# An antibody Fv against a DUF6455 domain

The starting design is an antibody Fv that sits across two patches of a DUF6455 domain-containing protein from Yoonia sediminilitoris. No binder here has been made or tested; all structures and binding effects are predictions. Numbering is sequential along each chain.

Target: MKPMGEPRKHYWQVLKMANATGTPLQAAFEDGDLGSADFADLITKCQRCPQPEKCSVILDRVRKLPDTPDFCPNRETYARLRRQA

Starting design: VH: EVQLQESGPSLVKPSQTLSLTCSVTGDSVSRADWSWIRKFPGNKLEYMGYIDYLGSADYHPSLKSRISITRDTSKNQYYLQLNSVTTEDTATYYCASFSGSVWGAGTTVTVSS VL: DIVLTQSPATLSVTPGDSVSLSCRASQSVDKNLHWYQQKSHESPRLLIKYVSYLMSGIPSRFSGSGSGTDFTLSINSVETEDFGMYFCQQDKSDPWTFGGGTKLEIK

The heavy-chain loops gather around target Asp60, Arg61, Val62 and Arg63, where a helix runs into a loop. Light-chain CDR-L3 also reaches Arg63, while CDR-L1 and CDR-L2 rest on the helix carrying target Trp12 and Lys16.

## The heavy-chain loops and their neighbors

We begin with heavy-chain Arg31Leu/Phe98Tyr. Arg31 lies near the like-charged target Arg61, and Phe98 packs on target Val62 and Arg63. When you put these changes in, predicted affinity holds, so the starting design remains the current lead. Leu31 gains a backbone hydrogen bond to Arg61 and Tyr98 spans target residues 60 to 63, with no evident net benefit.

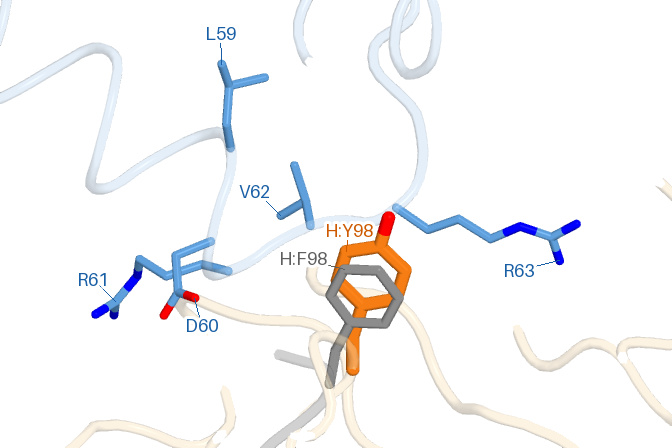
Heavy-chain Phe98Tyr beside target Leu59 to Arg63, with the old side chain gray, the new one orange and target residues blue. Each close-up shows one of several predicted models, with close polar atoms joined by dashes; a bond that most other predictions lack is treated as absent in the text.

Heavy-chain Ser99Asp replaces a serine that hydrogen-bonds to target Asp60. Its predicted influence on binding is neutral, and the lead stays. Two carboxylates now sit close together, a cost perhaps offset elsewhere, as by a new hydrogen bond from light-chain Asn32 to target Asn19.

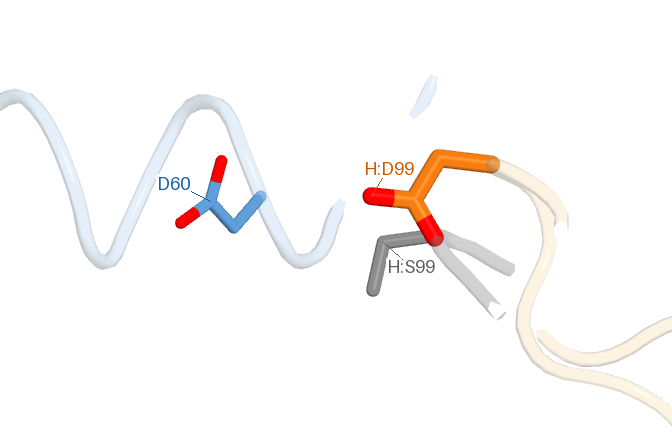
Heavy-chain Ser99Asp beside target Asp60.

The next mutant pairs heavy-chain Ala32Gly with light-chain Tyr50Arg. Ala32 packs on target Arg61, and Tyr50 on target Trp12 and Lys16. The pair reduces predicted affinity and is dropped. No reliable pose emerges, though losing the ring and bringing positive charge near Lys16 could both hurt.

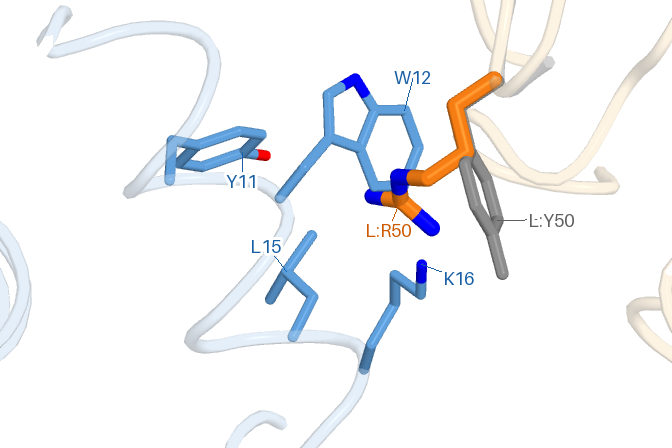
Light-chain Tyr50Arg, overlaid on the earlier pose, with target Trp12 and Lys16.

Now take heavy-chain Arg31His/Tyr50Trp/Ser99Lys with light-chain Trp96Tyr. Arg31 neighbors target Arg61, Ser99 bonds to Asp60, and both aromatics pack on Arg63. The target is predicted to bind this mutant less readily than the current lead, which stays. Its placement is uncertain, and no single change can be blamed.

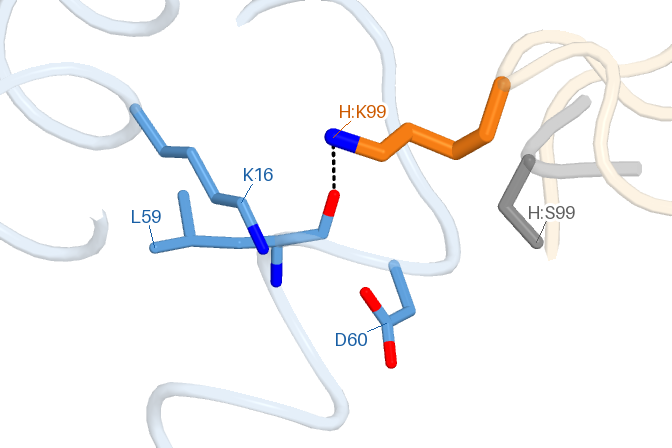
Heavy-chain Ser99Lys with target Lys16, Leu59 and Asp60.

Heavy-chain Asp27Gly comes with light-chain Ser52Thr. Asp27 forms a salt bridge with target Arg61, whereas Ser52 only grazes target Arg8. With these applied, binding should weaken, so neither is kept. The model settles on no clear pose; the lost salt bridge is a plausible cause.

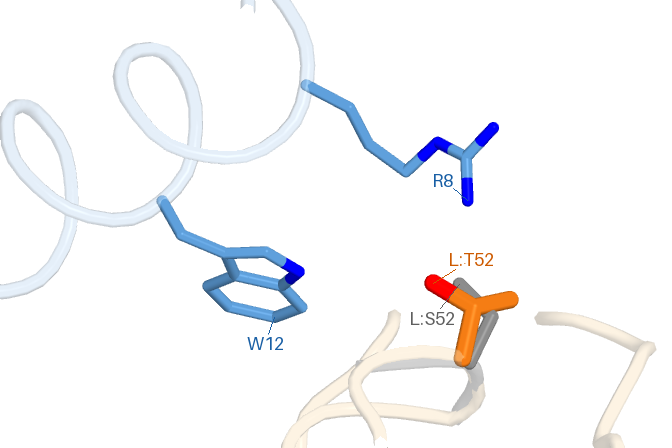
Light-chain Ser52Thr, overlaid on the earlier pose, with target Arg8 and Trp12.

Heavy-chain Asp27Glu/Arg31Lys/Ser99Pro/Ser101Leu alters two residues facing target Arg61 and two serines at target Asp60, one bonded and one scarcely in contact. Predicted affinity falls, and the lead is unchanged. Proline cannot donate serine's hydrogen bond, but without a trustworthy pose the cause remains open.

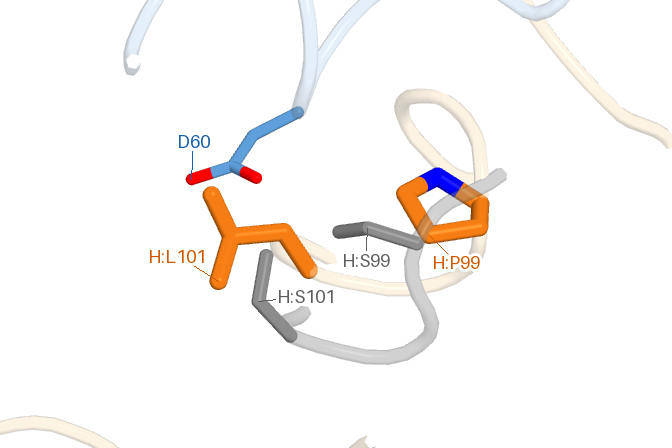
Heavy-chain Ser99Pro/Ser101Leu near target Asp60.

Heavy-chain Arg31Ala/Tyr50Trp revisits the arginine beside target Arg61 and the tyrosine on target Arg63. The pair favors binding in the prediction and becomes the current lead. Ala31 makes a backbone hydrogen bond to Arg61, Trp50 packs on Arg63, and heavy-chain Asp58 gains salt bridges to target Arg63 and Lys64. Less repulsion and a broader ring may both help, although removing Arg31 brought no net gain in the Leu31 mutant.

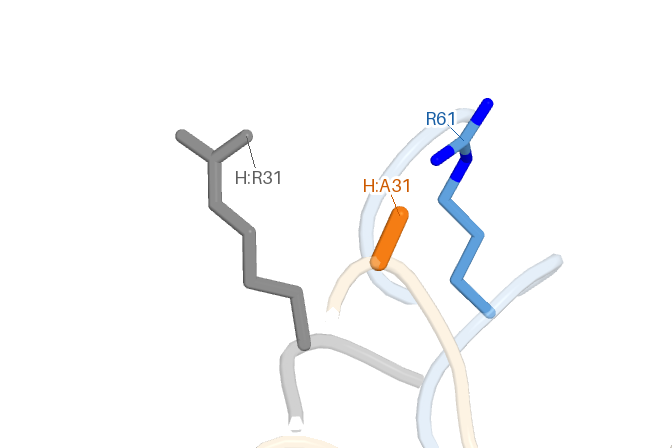
Heavy-chain Arg31Ala beside target Arg61.

Next, heavy-chain Ala31Tyr/Asp33Glu joins light-chain Asn32Gln/Asp91Asn. Ala31 bonds to target Arg61, Asp33 holds the backbone of Arg61 and Arg63, and both light-chain residues now hydrogen-bond to target Asn19. The combination sharply reduces predicted affinity and is discarded. No dependable pose results; longer side chains may upset closely spaced hydrogen bonds.

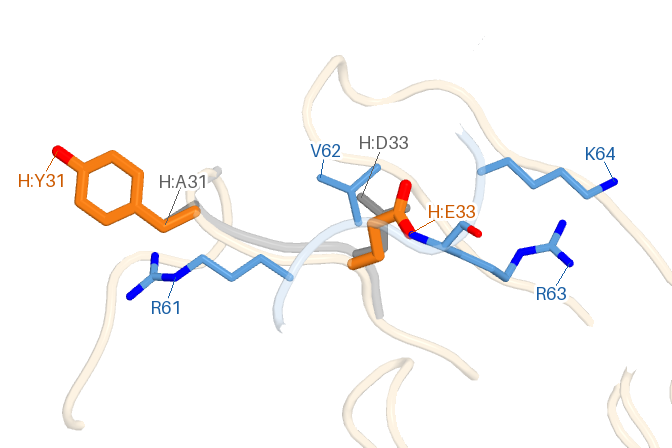
Heavy-chain Ala31Tyr/Asp33Glu, overlaid on the earlier pose, with target Arg61 to Lys64.

## The light-chain patch and CDR-H3

Light-chain Lys31Phe replaces a lysine that just brushes target Tyr11. This mutant is predicted to bind less readily than the current lead and is set aside. The ring packs on target Leu15, a reasonable hydrophobic match, so the contacts do not explain the loss.

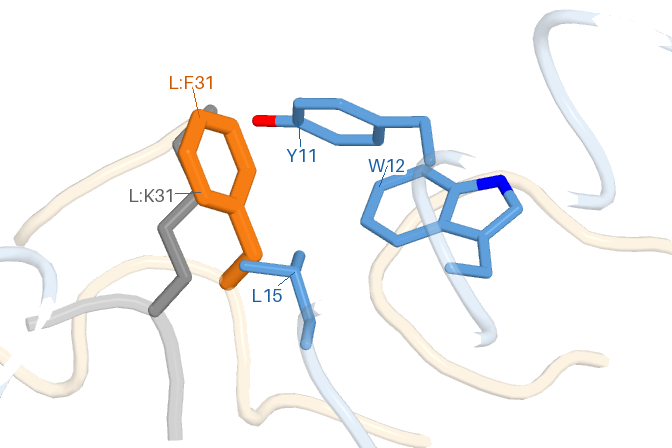
Light-chain Lys31Phe with target Tyr11, Trp12 and Leu15.

Heavy-chain Ser99Asn is paired with light-chain Asn32Asp. Ser99 by now hardly reaches target Asp60, while Asn32 hydrogen-bonds to target Asn19. Binding should strengthen greatly, making this the current lead. Asn99 bonds to the Asp60 backbone, Asp32 both bonds to and packs on Asn19, and light-chain Asp91 adds a backbone hydrogen bond there. Both patches seem better secured, though the credit cannot be divided.

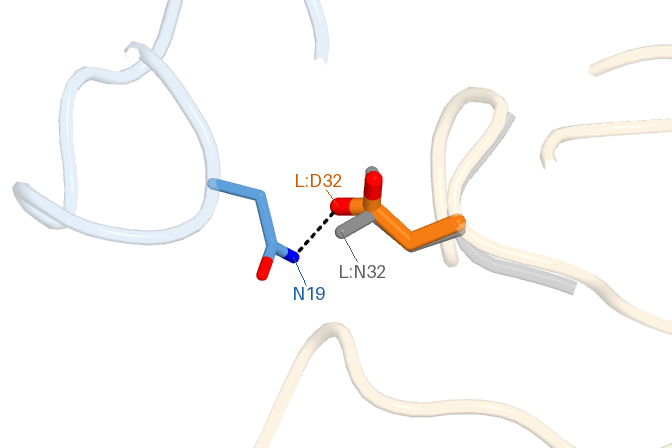
Light-chain Asn32Asp beside target Asn19.

Consider heavy-chain Phe98Ala with light-chain Tyr53Phe. Phe98 now covers target Asp60 through Arg63, and Tyr53 packs on target Trp12. When you put both in, predicted affinity falls steeply, and the lead stays. Phe53 still meets Trp12, but Ala98 keeps only a glancing contact with Arg63, making the missing ring the likelier cause.

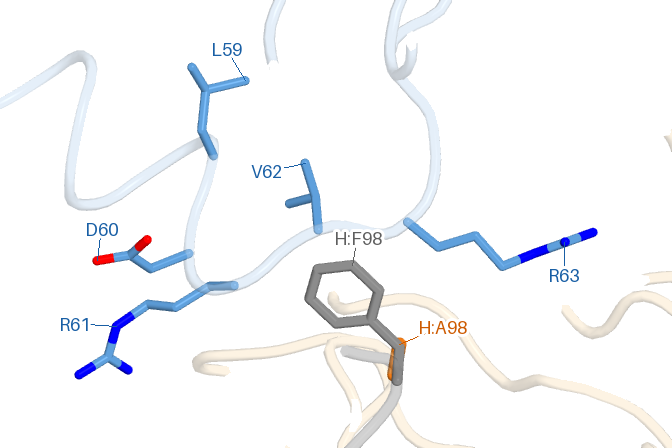
Heavy-chain Phe98Ala with target Leu59 to Arg63.

Heavy-chain Phe98His with light-chain Tyr53Arg swaps the same rings, on target residues 60 to 63 and Trp12, for more polar groups. The pair strongly disfavors predicted binding and is dropped. The pose is unresolved, but histidine may be too small and polar to replace phenylalanine.

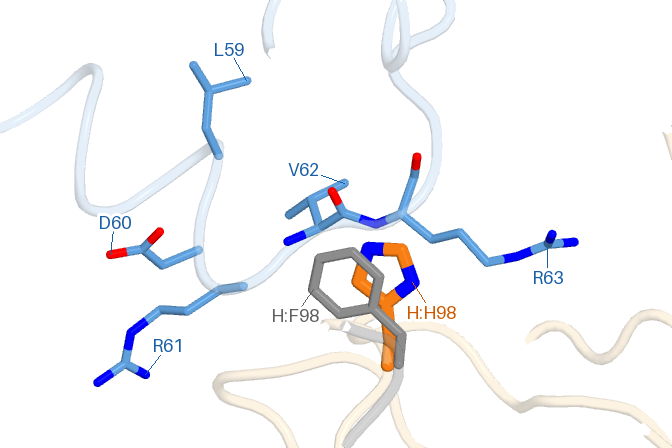
Heavy-chain Phe98His, overlaid on the earlier pose, with target Leu59 to Arg63.

Light-chain Asp32Tyr replaces the aspartate bonded to target Asn19. The change enhances predicted affinity and enters the current lead. Tyr32 packs on target Leu15 and Asn19 and hydrogen-bonds to the Leu15 backbone, probably covering more of the helix while retaining a polar anchor.

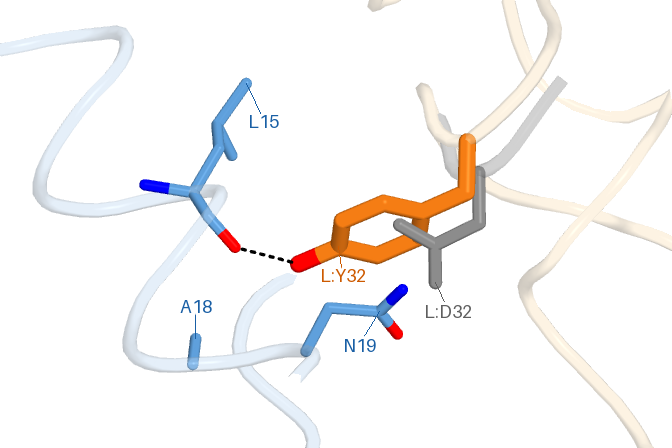
Light-chain Asp32Tyr with target Leu15, Ala18 and Asn19.

In light-chain Lys31Phe/Tyr32Asp/Val51Ala/Asp91Ser, Lys31 starts out skimming target Tyr11 and Leu15, Tyr32 lies on Leu15 and Asn19, Val51 has no steady contact, and Asp91 bonds to Asn19. The target is predicted to bind this mutant more readily, and it becomes the current lead.

Phe31 now nestles among target Leu15, Leu25, Gln26 and Phe39, while Asp32 and Ser91 hydrogen-bond to Asn19. Light-chain Ser28 and Asp30 gain contacts along target Pro24 to Gln26. Since Lys31Phe alone lowered predicted affinity earlier, its fit in this largely hydrophobic pocket probably depends on the surrounding changes.

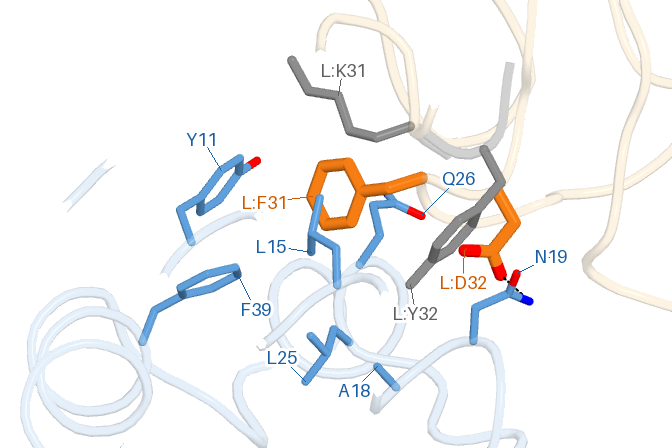
Light-chain Lys31Phe/Tyr32Asp with target Leu15, Asn19, Leu25, Gln26 and Phe39.

## Around target Asp60 to Arg63

Heavy-chain Ala31Ser/Trp50Tyr/Phe98Asn comes with light-chain Tyr53Gln. The old residues meet target Arg61, Arg63, residues 60 to 63, and Trp12, respectively. With these applied, binding should weaken greatly, so the lead stands. Ser31 adds a hydrogen bond to Arg61, but Asn98 and Gln53 scarcely reach the target, the binder shifts, and heavy-chain Asp58 loses its salt bridge to Arg63. Lost aromatic packing is the likely problem.

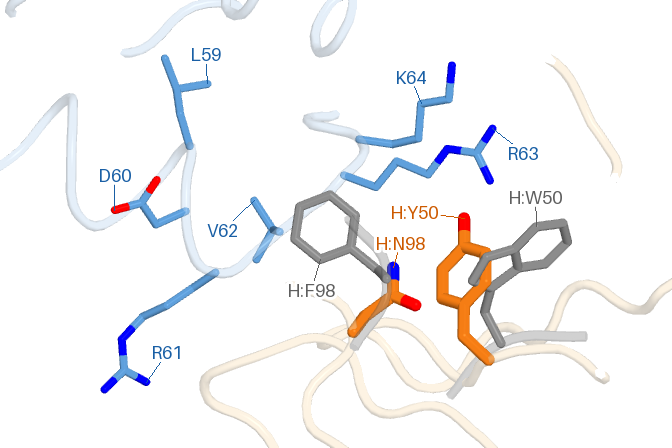
Heavy-chain Trp50Tyr/Phe98Asn with target Leu59 to Lys64.

Heavy-chain Asn99Arg replaces the asparagine bonded to the backbone of target Asp60. Predicted affinity falls sharply, and the change is rejected. Arg99 packs on Asp60 and bonds to the backbone of target Leu59, but the pose moves. New light-chain salt bridges form, while heavy-chain Asp33 and Asp58 lose contacts with target Arg63. Shorter aspartate was tolerated here earlier, so length seems to matter more than charge.

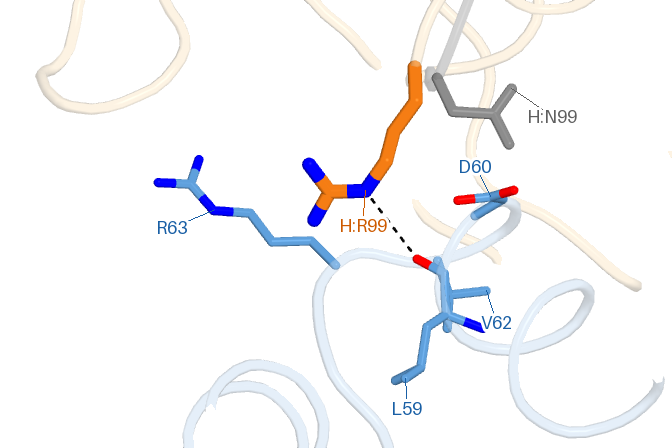
Heavy-chain Asn99Arg, with the old binder overlaid on this mutant's pose, near target Leu59, Asp60 and Arg63.

## The whole interface

The best design carries heavy-chain Arg31Ala/Tyr50Trp/Ser99Asn and light-chain Lys31Phe/Asn32Asp/Val51Ala/Asp91Ser. It has a confidently modelled interface and is predicted to bind far better than the start.

Final design: VH: EVQLQESGPSLVKPSQTLSLTCSVTGDSVSAADWSWIRKFPGNKLEYMGWIDYLGSADYHPSLKSRISITRDTSKNQYYLQLNSVTTEDTATYYCASFNGSVWGAGTTVTVSS VL: DIVLTQSPATLSVTPGDSVSLSCRASQSVDFDLHWYQQKSHESPRLLIKYASYLMSGIPSRFSGSGSGTDFTLSINSVETEDFGMYFCQQSKSDPWTFGGGTKLEIK

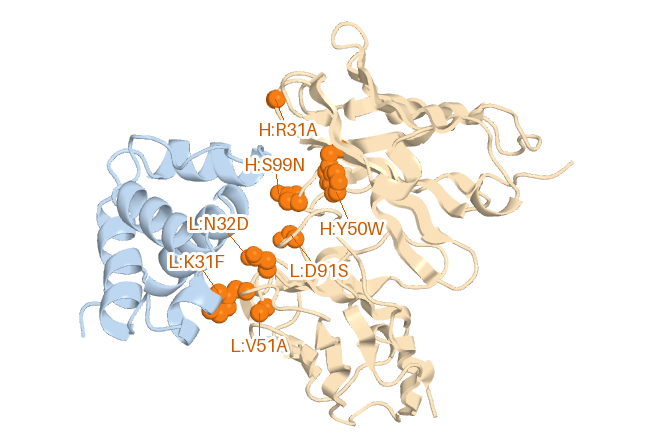
The final complex, with the target pale blue, the binder pale orange and changed side chains as orange spheres.

Around target Asp60 to Lys64, the predictions favor aromatic packing ringed by acids. Heavy-chain Phe98 and Trp50 and light-chain Trp96 cover Arg63. Heavy-chain Asp27 and Asp58 and light-chain Asp94 pair with the basic side chains, while heavy-chain Ala31, Asp33 and a compact, polar Asn99 supply hydrogen bonds involving backbone.

On the other patch, they favor light-chain Tyr50 and Tyr53 on target Trp12, and short polar residues at light-chain 32 and 91 for target Asn19. Target Leu15 suits a ring, either light-chain Tyr32 or, with the right neighbors, Phe31.

They disfavor a long arginine at heavy-chain 99. They also disfavor mutants that shrink the ring at heavy-chain 98, lengthen heavy-chain Asp33 or replace heavy-chain Asp27, although those changes are seen only in combination with others.